# Designing a minibinder for the strand edge of a PqqD family protein

The surface this binder covers is an exposed β-strand edge, flanked by neighbouring strands on one side and a largely hydrophobic patch of helices on the other. It belongs to a PqqD family protein from Bacteroidota, and the sequence used may be one domain of that protein.

Target sequence: MKLNPKYKLQDVAGEKMVVVHNAEGMDLSKVIVLNSTAEVLWKALEDKEFTPETVAGLLVEKYELKKEKALCDAKSWIKSLYKAGLIEM

The starting minibinder, 92 residues long: MSIYDKLEEFLKKFLSEEKAKEVVKELKKLEKEVPSAAIFVMPFDRGVPVPGKGGKILYIILYYDENNRLKARVIVKDEKTGESITEDFSDN

In silico complex, binder last:
């Protein structure tokens, strides 16, 4: 899977966000605001194929999480981004 | 006065009354998708971008603070200059 390449992380007054367009234009689009962890993951995974294990590896490395916890969190993160339309399978 | 009443009043400075009401209706739906502050790995905070009068764009962000109280942040960006102002809103 990969992050949808049509969406870019932008900085608006210090907020790190992705604007998700609907079919009818920006009037009804959504803004997904990324916390510091989500920003780190987004930048590391941009333009790359990845798996849940890829994300879990980043979480272990950067936050010293146990491997089982990191995989659970990675799956939750991926599910959240998929639901928001930010992931290409 | 609710956070949504305050938002609607502020949005009328940049949008028609009809559009301001439509945006508030959408924000009420979006509130159901705003995660609590305790969630570590979710993308937090949800919002909408709204084009406004005079070359402005409004980024309206809903979030929960540390006390699990609903808040809003509106960033009004001038598309010509890149300058922005930020207004914060809460229930009372």

Every structure here is a prediction, and every outcome is inferred from those predictions with no measurement behind it.

In the starting model, the binder's first strand runs along the target's edge, with binder F44 and D45 making backbone hydrogen bonds to target V33, and binder G47 to target V31. The preceding loop sets binder F40 against target T37 and Y63, and binder V41 against target D73 and W77. Across the binder's sheet, Y59, I61 and I75 cover the area around target V12, E15 and M17, while binder R73 forms a salt bridge with target E15.

Each round makes one or more substitutions in the running best and compares the result with it. Substitutions always name binder residues.

## The pairing strand and the fold around it

What happens when D45A trims an acidic side chain in the binder's first strand? The design ranks about the same, and the running best stays as it is. D45 hydrogen-bonds through its backbone to target V33 and rests against it, whereas A45 does both with target V31, because the pose shifts. Binder F40 gains contact with target L59 and D73, and binder M42 with target I32. In exchange, binder G47 loses its bond to target V31, binder E33 its salt bridge to target K30, and binder P49 its contact with target S29. The gains and losses may roughly cancel.

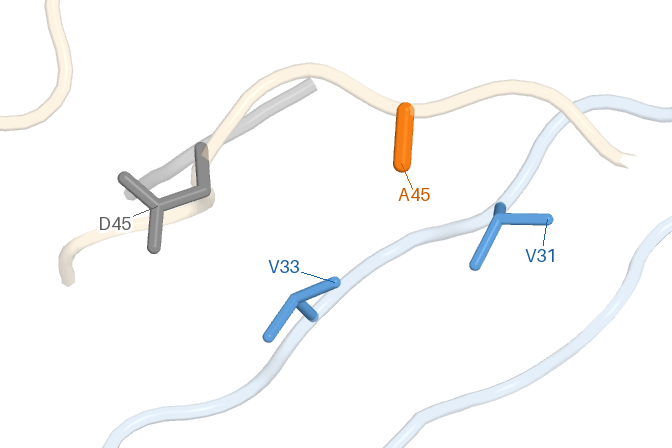
D45A near target V31 and V33, with the old binder laid onto the new pose, the old side chain in gray, the new one in orange and target residues in blue. These views use one predicted model apiece and draw its polar contacts as dashes; the text counts only contacts that most of the models share.

How does P51Q+S84R fare, with longer polar side chains in the first and fourth strands? It ranks lower. Beforehand, binder P51 only grazes target D27, as binder S84 does target A13. Afterwards the binder cannot be placed reliably, so there are no new contacts to read, and neither substitution can be blamed alone.

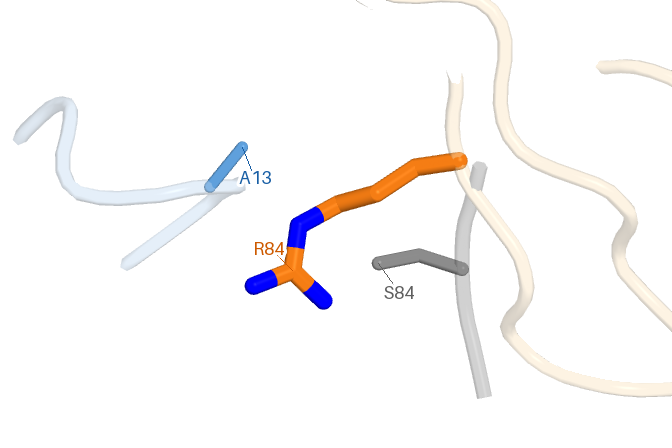
S84R, one substitution of the pair, with target A13.

Does K19L, in the binder's second helix, make a difference? It does, underperforming in silico. Binder K19 has no stable contact with the target in the starting model, yet with leucine the predicted complex becomes uncertain. The contacts do not explain this result.

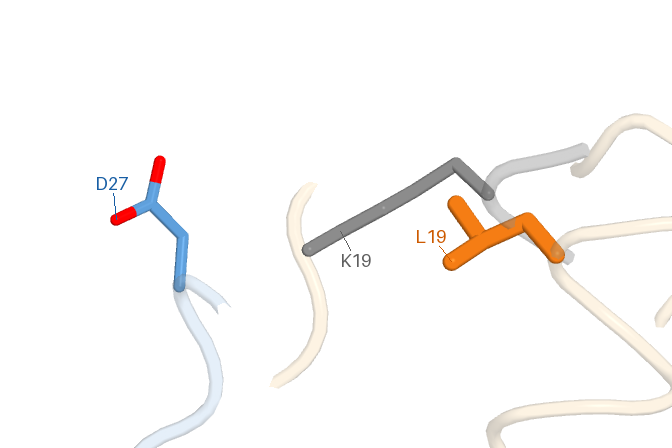
K19L shown with target D27.

What if position 45 takes a branched hydrophobic side chain, as in D45V? The variant ranks worse. The aspartate's backbone pairing with target V33 gives way to a model with no dependable placement. Since alanine is tolerated here, the lost charge is an unlikely cause. Valine usually suits strands, but its branching may be awkward this close to target V31 and V33.

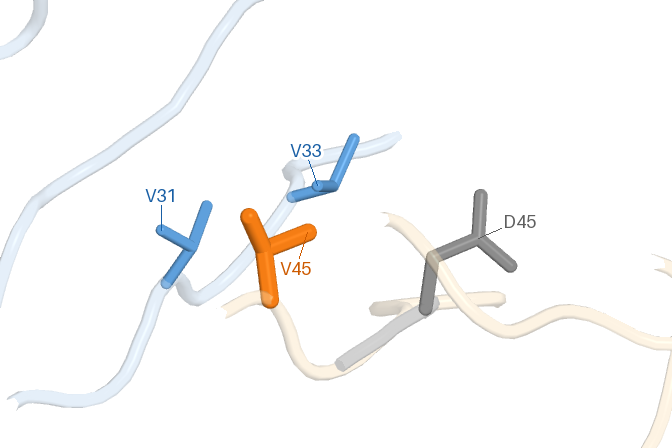
D45V beside target V31 and V33, with the variant laid onto the earlier design's pose.

How does F44S+I61F do, removing a ring from the first strand and adding one to the second? It is expected to reduce affinity. In the running best, the backbone of binder F44 pairs with target V33, and binder I61 lies against target E15 and V33. The variant has no trustworthy pose. Serine may support the strand poorly, or phenylalanine may crowd the sheet face, but this round cannot separate the two.

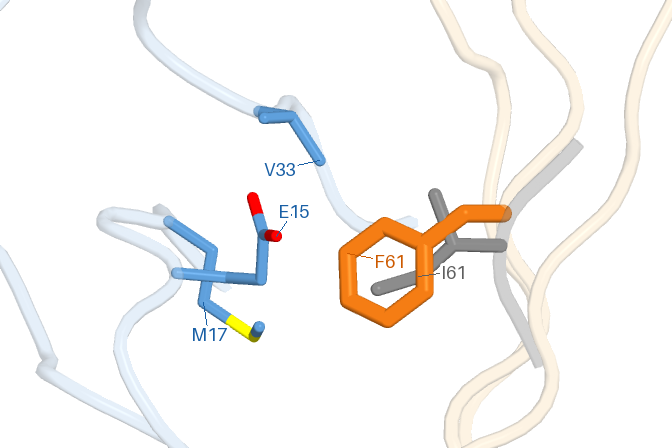
I61F, one substitution of the pair, with target E15, M17 and V33.

What does P43W do in the loop leading into the first strand? It ranks below the running best. Binder P43 sits against target L81, and with tryptophan the prediction no longer settles on a binding mode. Proline restrains a loop and takes little room, so either added flexibility or the bulk of the indole could be responsible.

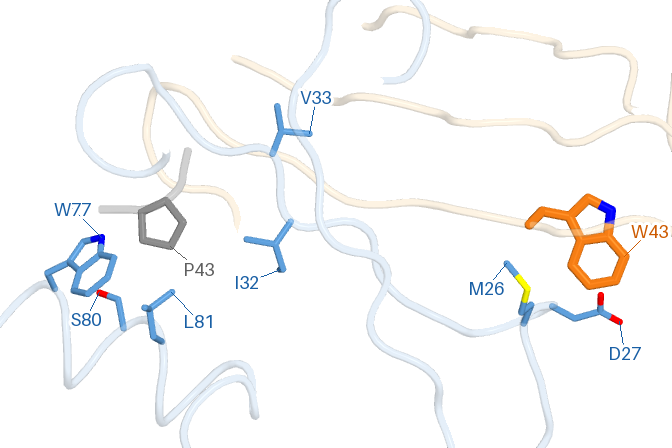
P43W among target residues including I32, W77, S80 and L81, with the variant laid onto the earlier design's pose.

And what of a tryptophan on the second helix, E22W? This design underperforms in silico. Binder E22 has no consistent partner on the target at this stage, and the variant cannot be positioned with confidence, so the contacts offer no explanation.

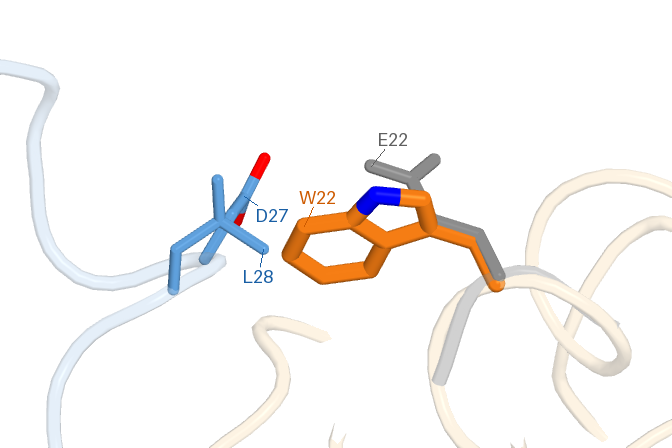
E22W near target D27 and L28, with the variant laid onto the earlier design's pose.

How does the fourth strand respond to T86F? The design ranks lower. Binder T86 only brushes target A13, and the phenylalanine variant yields no reliable complex. A large ring at the rim may find too little surface to bury itself against, though that is conjecture.

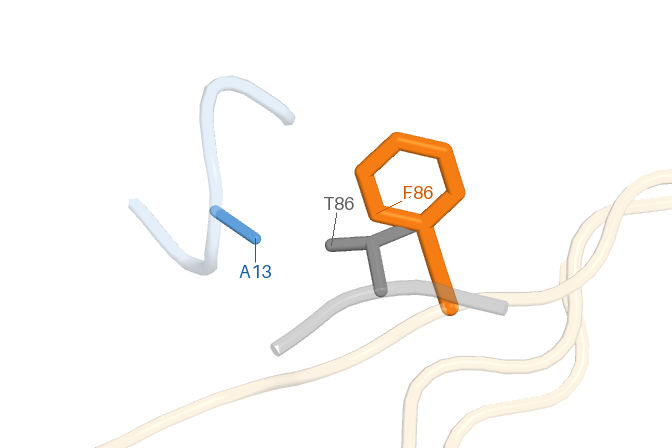
T86F shown with target A13.

## The target's edge from S29 to N35

What follows when P49A replaces a proline in the pairing strand? The design ranks far higher and becomes the running best. Binder P49 leans on target S29, K30 and V31, whereas A49 makes a backbone hydrogen bond with target S29. Proline has no amide hydrogen to donate and tends to interrupt strand pairing, so alanine probably lets the shared sheet extend further. The salt bridge between binder E33 and target K30 disappears, which suggests that it is dispensable.

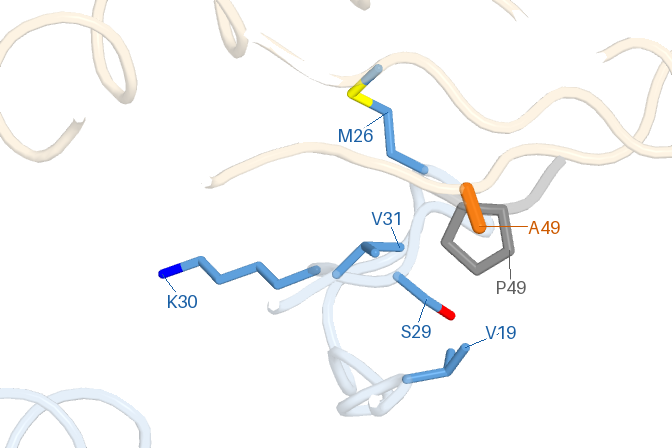
P49A with target S29, K30 and V31, along with V19 and M26.

With A49 in place, what comes of M42G+D45A? The pair is expected to enhance affinity, and both substitutions are carried forward. Binder M42 touches target S80, while G42 instead pairs its backbone with that of target N35. Binder A45 keeps the aspartate's backbone bond to target V33 and adds packing against it. Nearby, binder I39 and F40 gain backbone hydrogen bonds to target N35 and T37 respectively, and binder P43 meets target I32, although binder I75 leaves target E15.

Glycine can adopt backbone angles that other residues resist, which may let the loop settle closer. D45A alone makes no clear difference in the starting design, but that background still has P49, so the credit here belongs to the pair.

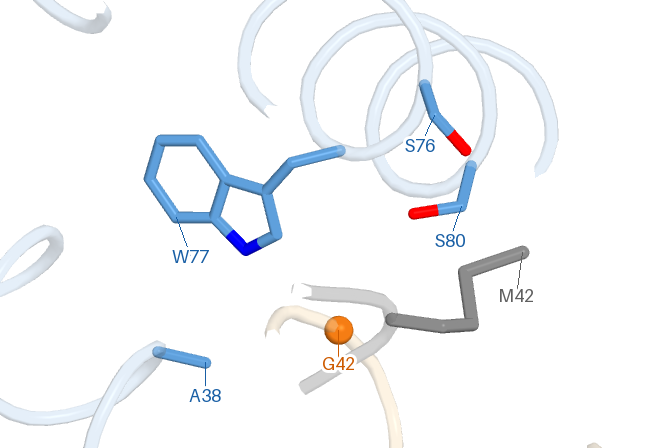
M42G, one substitution of the pair, with target A38, S76, W77 and S80.

Does R46W, a broad aromatic in the middle of the strand, change the ranking? It ranks about level and is not kept. Binder R46 lies against target I32, and tryptophan keeps that contact while reaching target K30 and A84. Binder K19 gains a salt bridge with target D27, and binder I39 loses its bond to target N35. Touching more of the target does not by itself raise a design's standing.

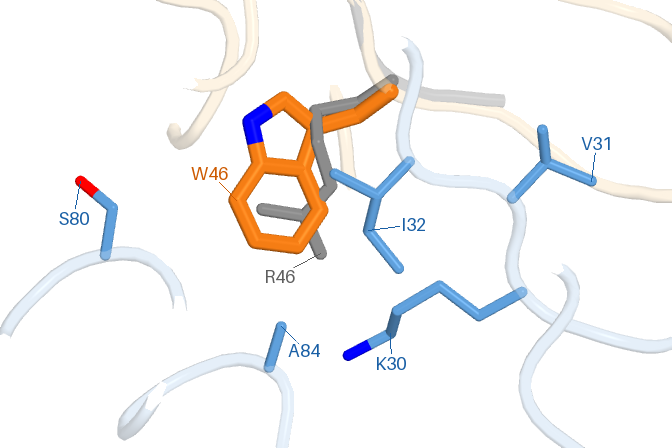
R46W with target residues including K30, I32 and A84.

What happens when G47Q gives the next position a side chain? The design ranks far worse. Binder G47 pairs with the backbone of target V31, and with glutamine no credible pose remains. Glutamine could make the same backbone bond in principle, so the likely problem is space: a side chain here may push the paired strands apart.

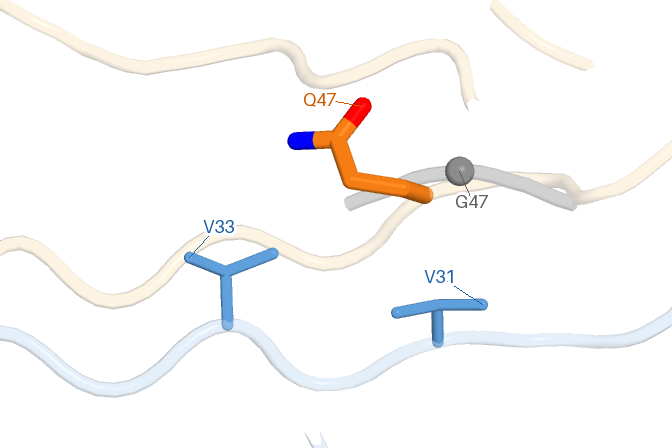
G47Q beside target V31 and V33.

## The sheet face and loop around target E15 and N35

How does A49I+I61V fare, enlarging one hydrophobic side chain and shrinking another? It underperforms the running best in silico. Binder I49 keeps the backbone bond to target S29 and adds contact with target V31, while binder V61 still touches target V33 but no longer reaches E15. Further away, binder I39 and G42 lose their hydrogen bonds to target N35, and binder F40 its bond to target T37. Altered packing on the sheet may be unseating the loop.

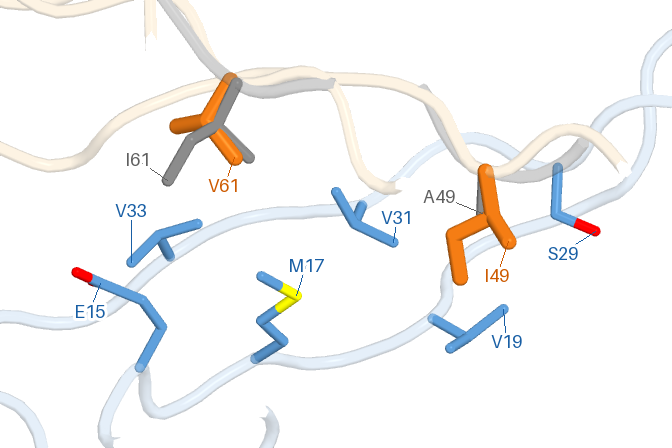
A49I+I61V with target residues including E15, S29, V31 and V33.

What is the effect of I39L+R73M, which reshapes a loop side chain and removes a charge from the third strand? The ranking is essentially unchanged, and the running best stands. Binder L39 bonds to target N35 as isoleucine does, as expected for a backbone interaction. Binder M73 rests against target E15 in place of arginine's salt bridge. Binder G42 loses its backbone pairing with target N35, and binder I61 its contact with target E15. In this combination, at least, the salt bridge appears replaceable.

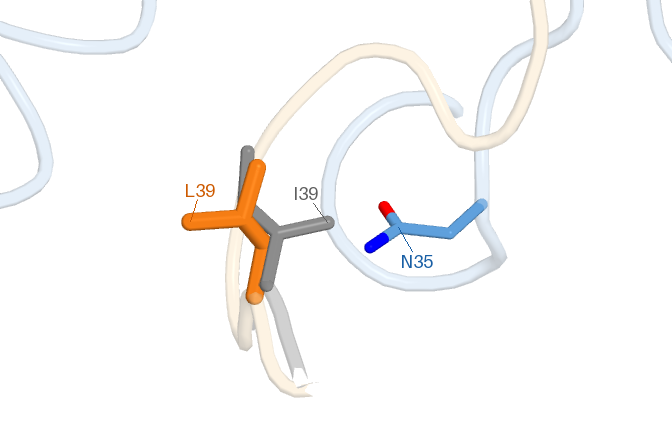
I39L, one substitution of the pair, with target N35.

What does I61V do by itself? It ranks on a par with the running best and is not adopted. The shorter side chain keeps target V33 and gives up target E15, and the backbone bond from binder G42 to target N35 goes too. Because this is tolerated, the decline with A49I+I61V probably stems from isoleucine at binder position 49, alone or in combination with the valine.

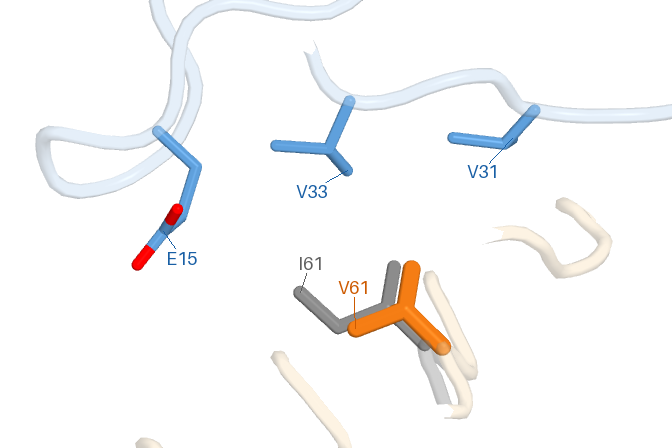
I61V with target E15, V31 and V33.

How does F44R fare, trading a ring for a positive charge at the start of the pairing strand? It ranks better and becomes the running best. Like phenylalanine, binder R44 pairs with the backbone of target V33 and lies against target V33 and N35, but it also forms a salt bridge with target E15. Arginine's long aliphatic stem seems to preserve the packing while its tip supplies a complementary charge. Binder G42 gains a further hydrogen bond to target N35, and binder I75 returns to target E15. Contacts between binder E22 and target M26, and between binder P43 and target S80, are lost.

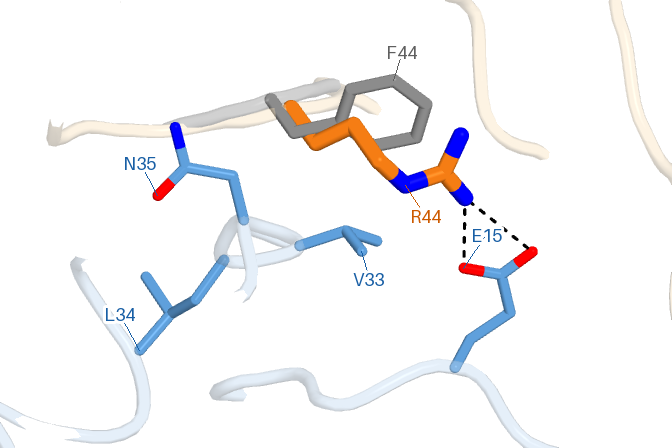
F44R with target E15, V33, L34 and N35.

## The flank at target I32 and M26

With R44 in place, what does R46F bring? The design ranks much the same, so arginine stays. Binder F46 keeps arginine's contact with target I32 and adds target K30. Arginine, tryptophan and phenylalanine all offer nonpolar surface to target I32, which may be all this position needs.

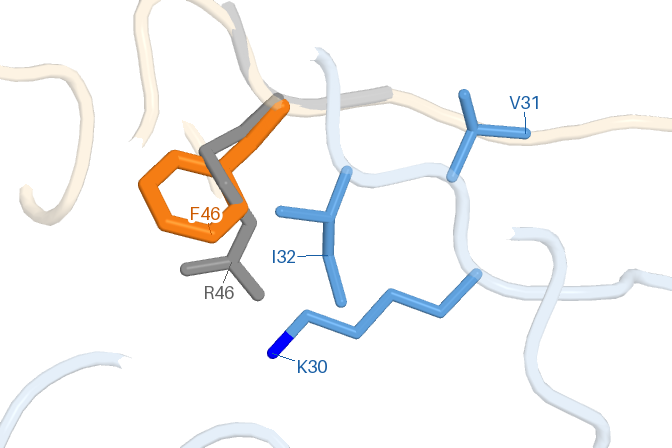
R46F beside target K30, V31 and I32.

Does reversing a charge on the second helix with E22R matter? Predicted affinity is about unchanged, and the substitution is not kept. Binder E22 only skims target M26, whereas arginine settles against it. That peripheral contact apparently adds little.

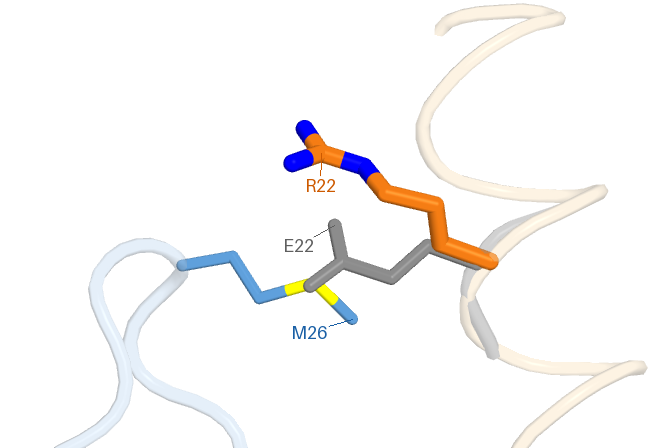
E22R shown with target M26.

## The interface as a whole

The best design overall carries M42G+F44R+D45A+P49A. It ranks far higher than the starting design, and its interface is predicted with confidence.

Final sequence: MSIYDKLEEFLKKFLSEEKAKEVVKELKKLEKEVPSAAIFVGPRARGVAVPGKGGKILYIILYYDENNRLKARVIVKDEKTGESITEDFSDN

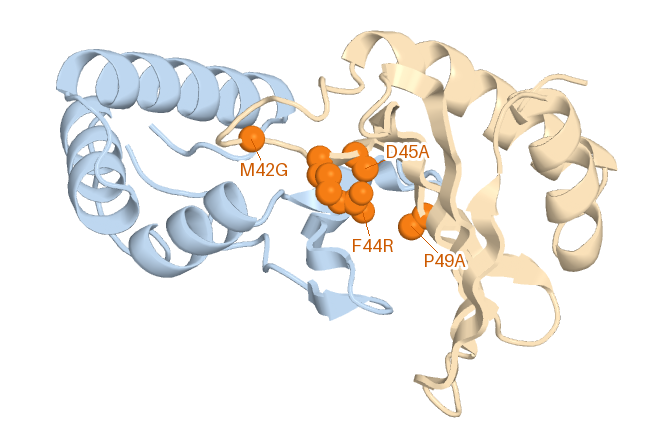
The whole final complex, with the target in pale blue, the binder in pale orange and the side chains that differ from the start as orange spheres.

The predictions favor a binder that continues the target's sheet, with binder positions 44, 45, 47 and 49 pairing backbone to backbone along target V33, V31 and S29. Small residues suit most of this stretch: alanine at 45, glycine at 47 and, above all, alanine in place of proline at 49. Position 44 does best with arginine, which both packs and reaches target E15, while position 46 accepts arginine or an aromatic over target I32.

In the binder's loop, the favored arrangement has hydrophobic F40 and V41 against the target's helices, proline at 43, and glycine at 42 (tested only together with A45) bonding to target N35. On the sheet face, binder Y59, I61 and I75 provide nonpolar cover around target V12, M17 and V33, with valine tolerated at 61.

The predictions disfavor valine at binder position 45, glutamine at 47, tryptophan at 43 and probably isoleucine at 49. They also argue against adding large hydrophobic groups at peripheral positions 19, 22 and 86. What they favor is a close backbone fit along the target's edge, with a positive charge within reach of target E15.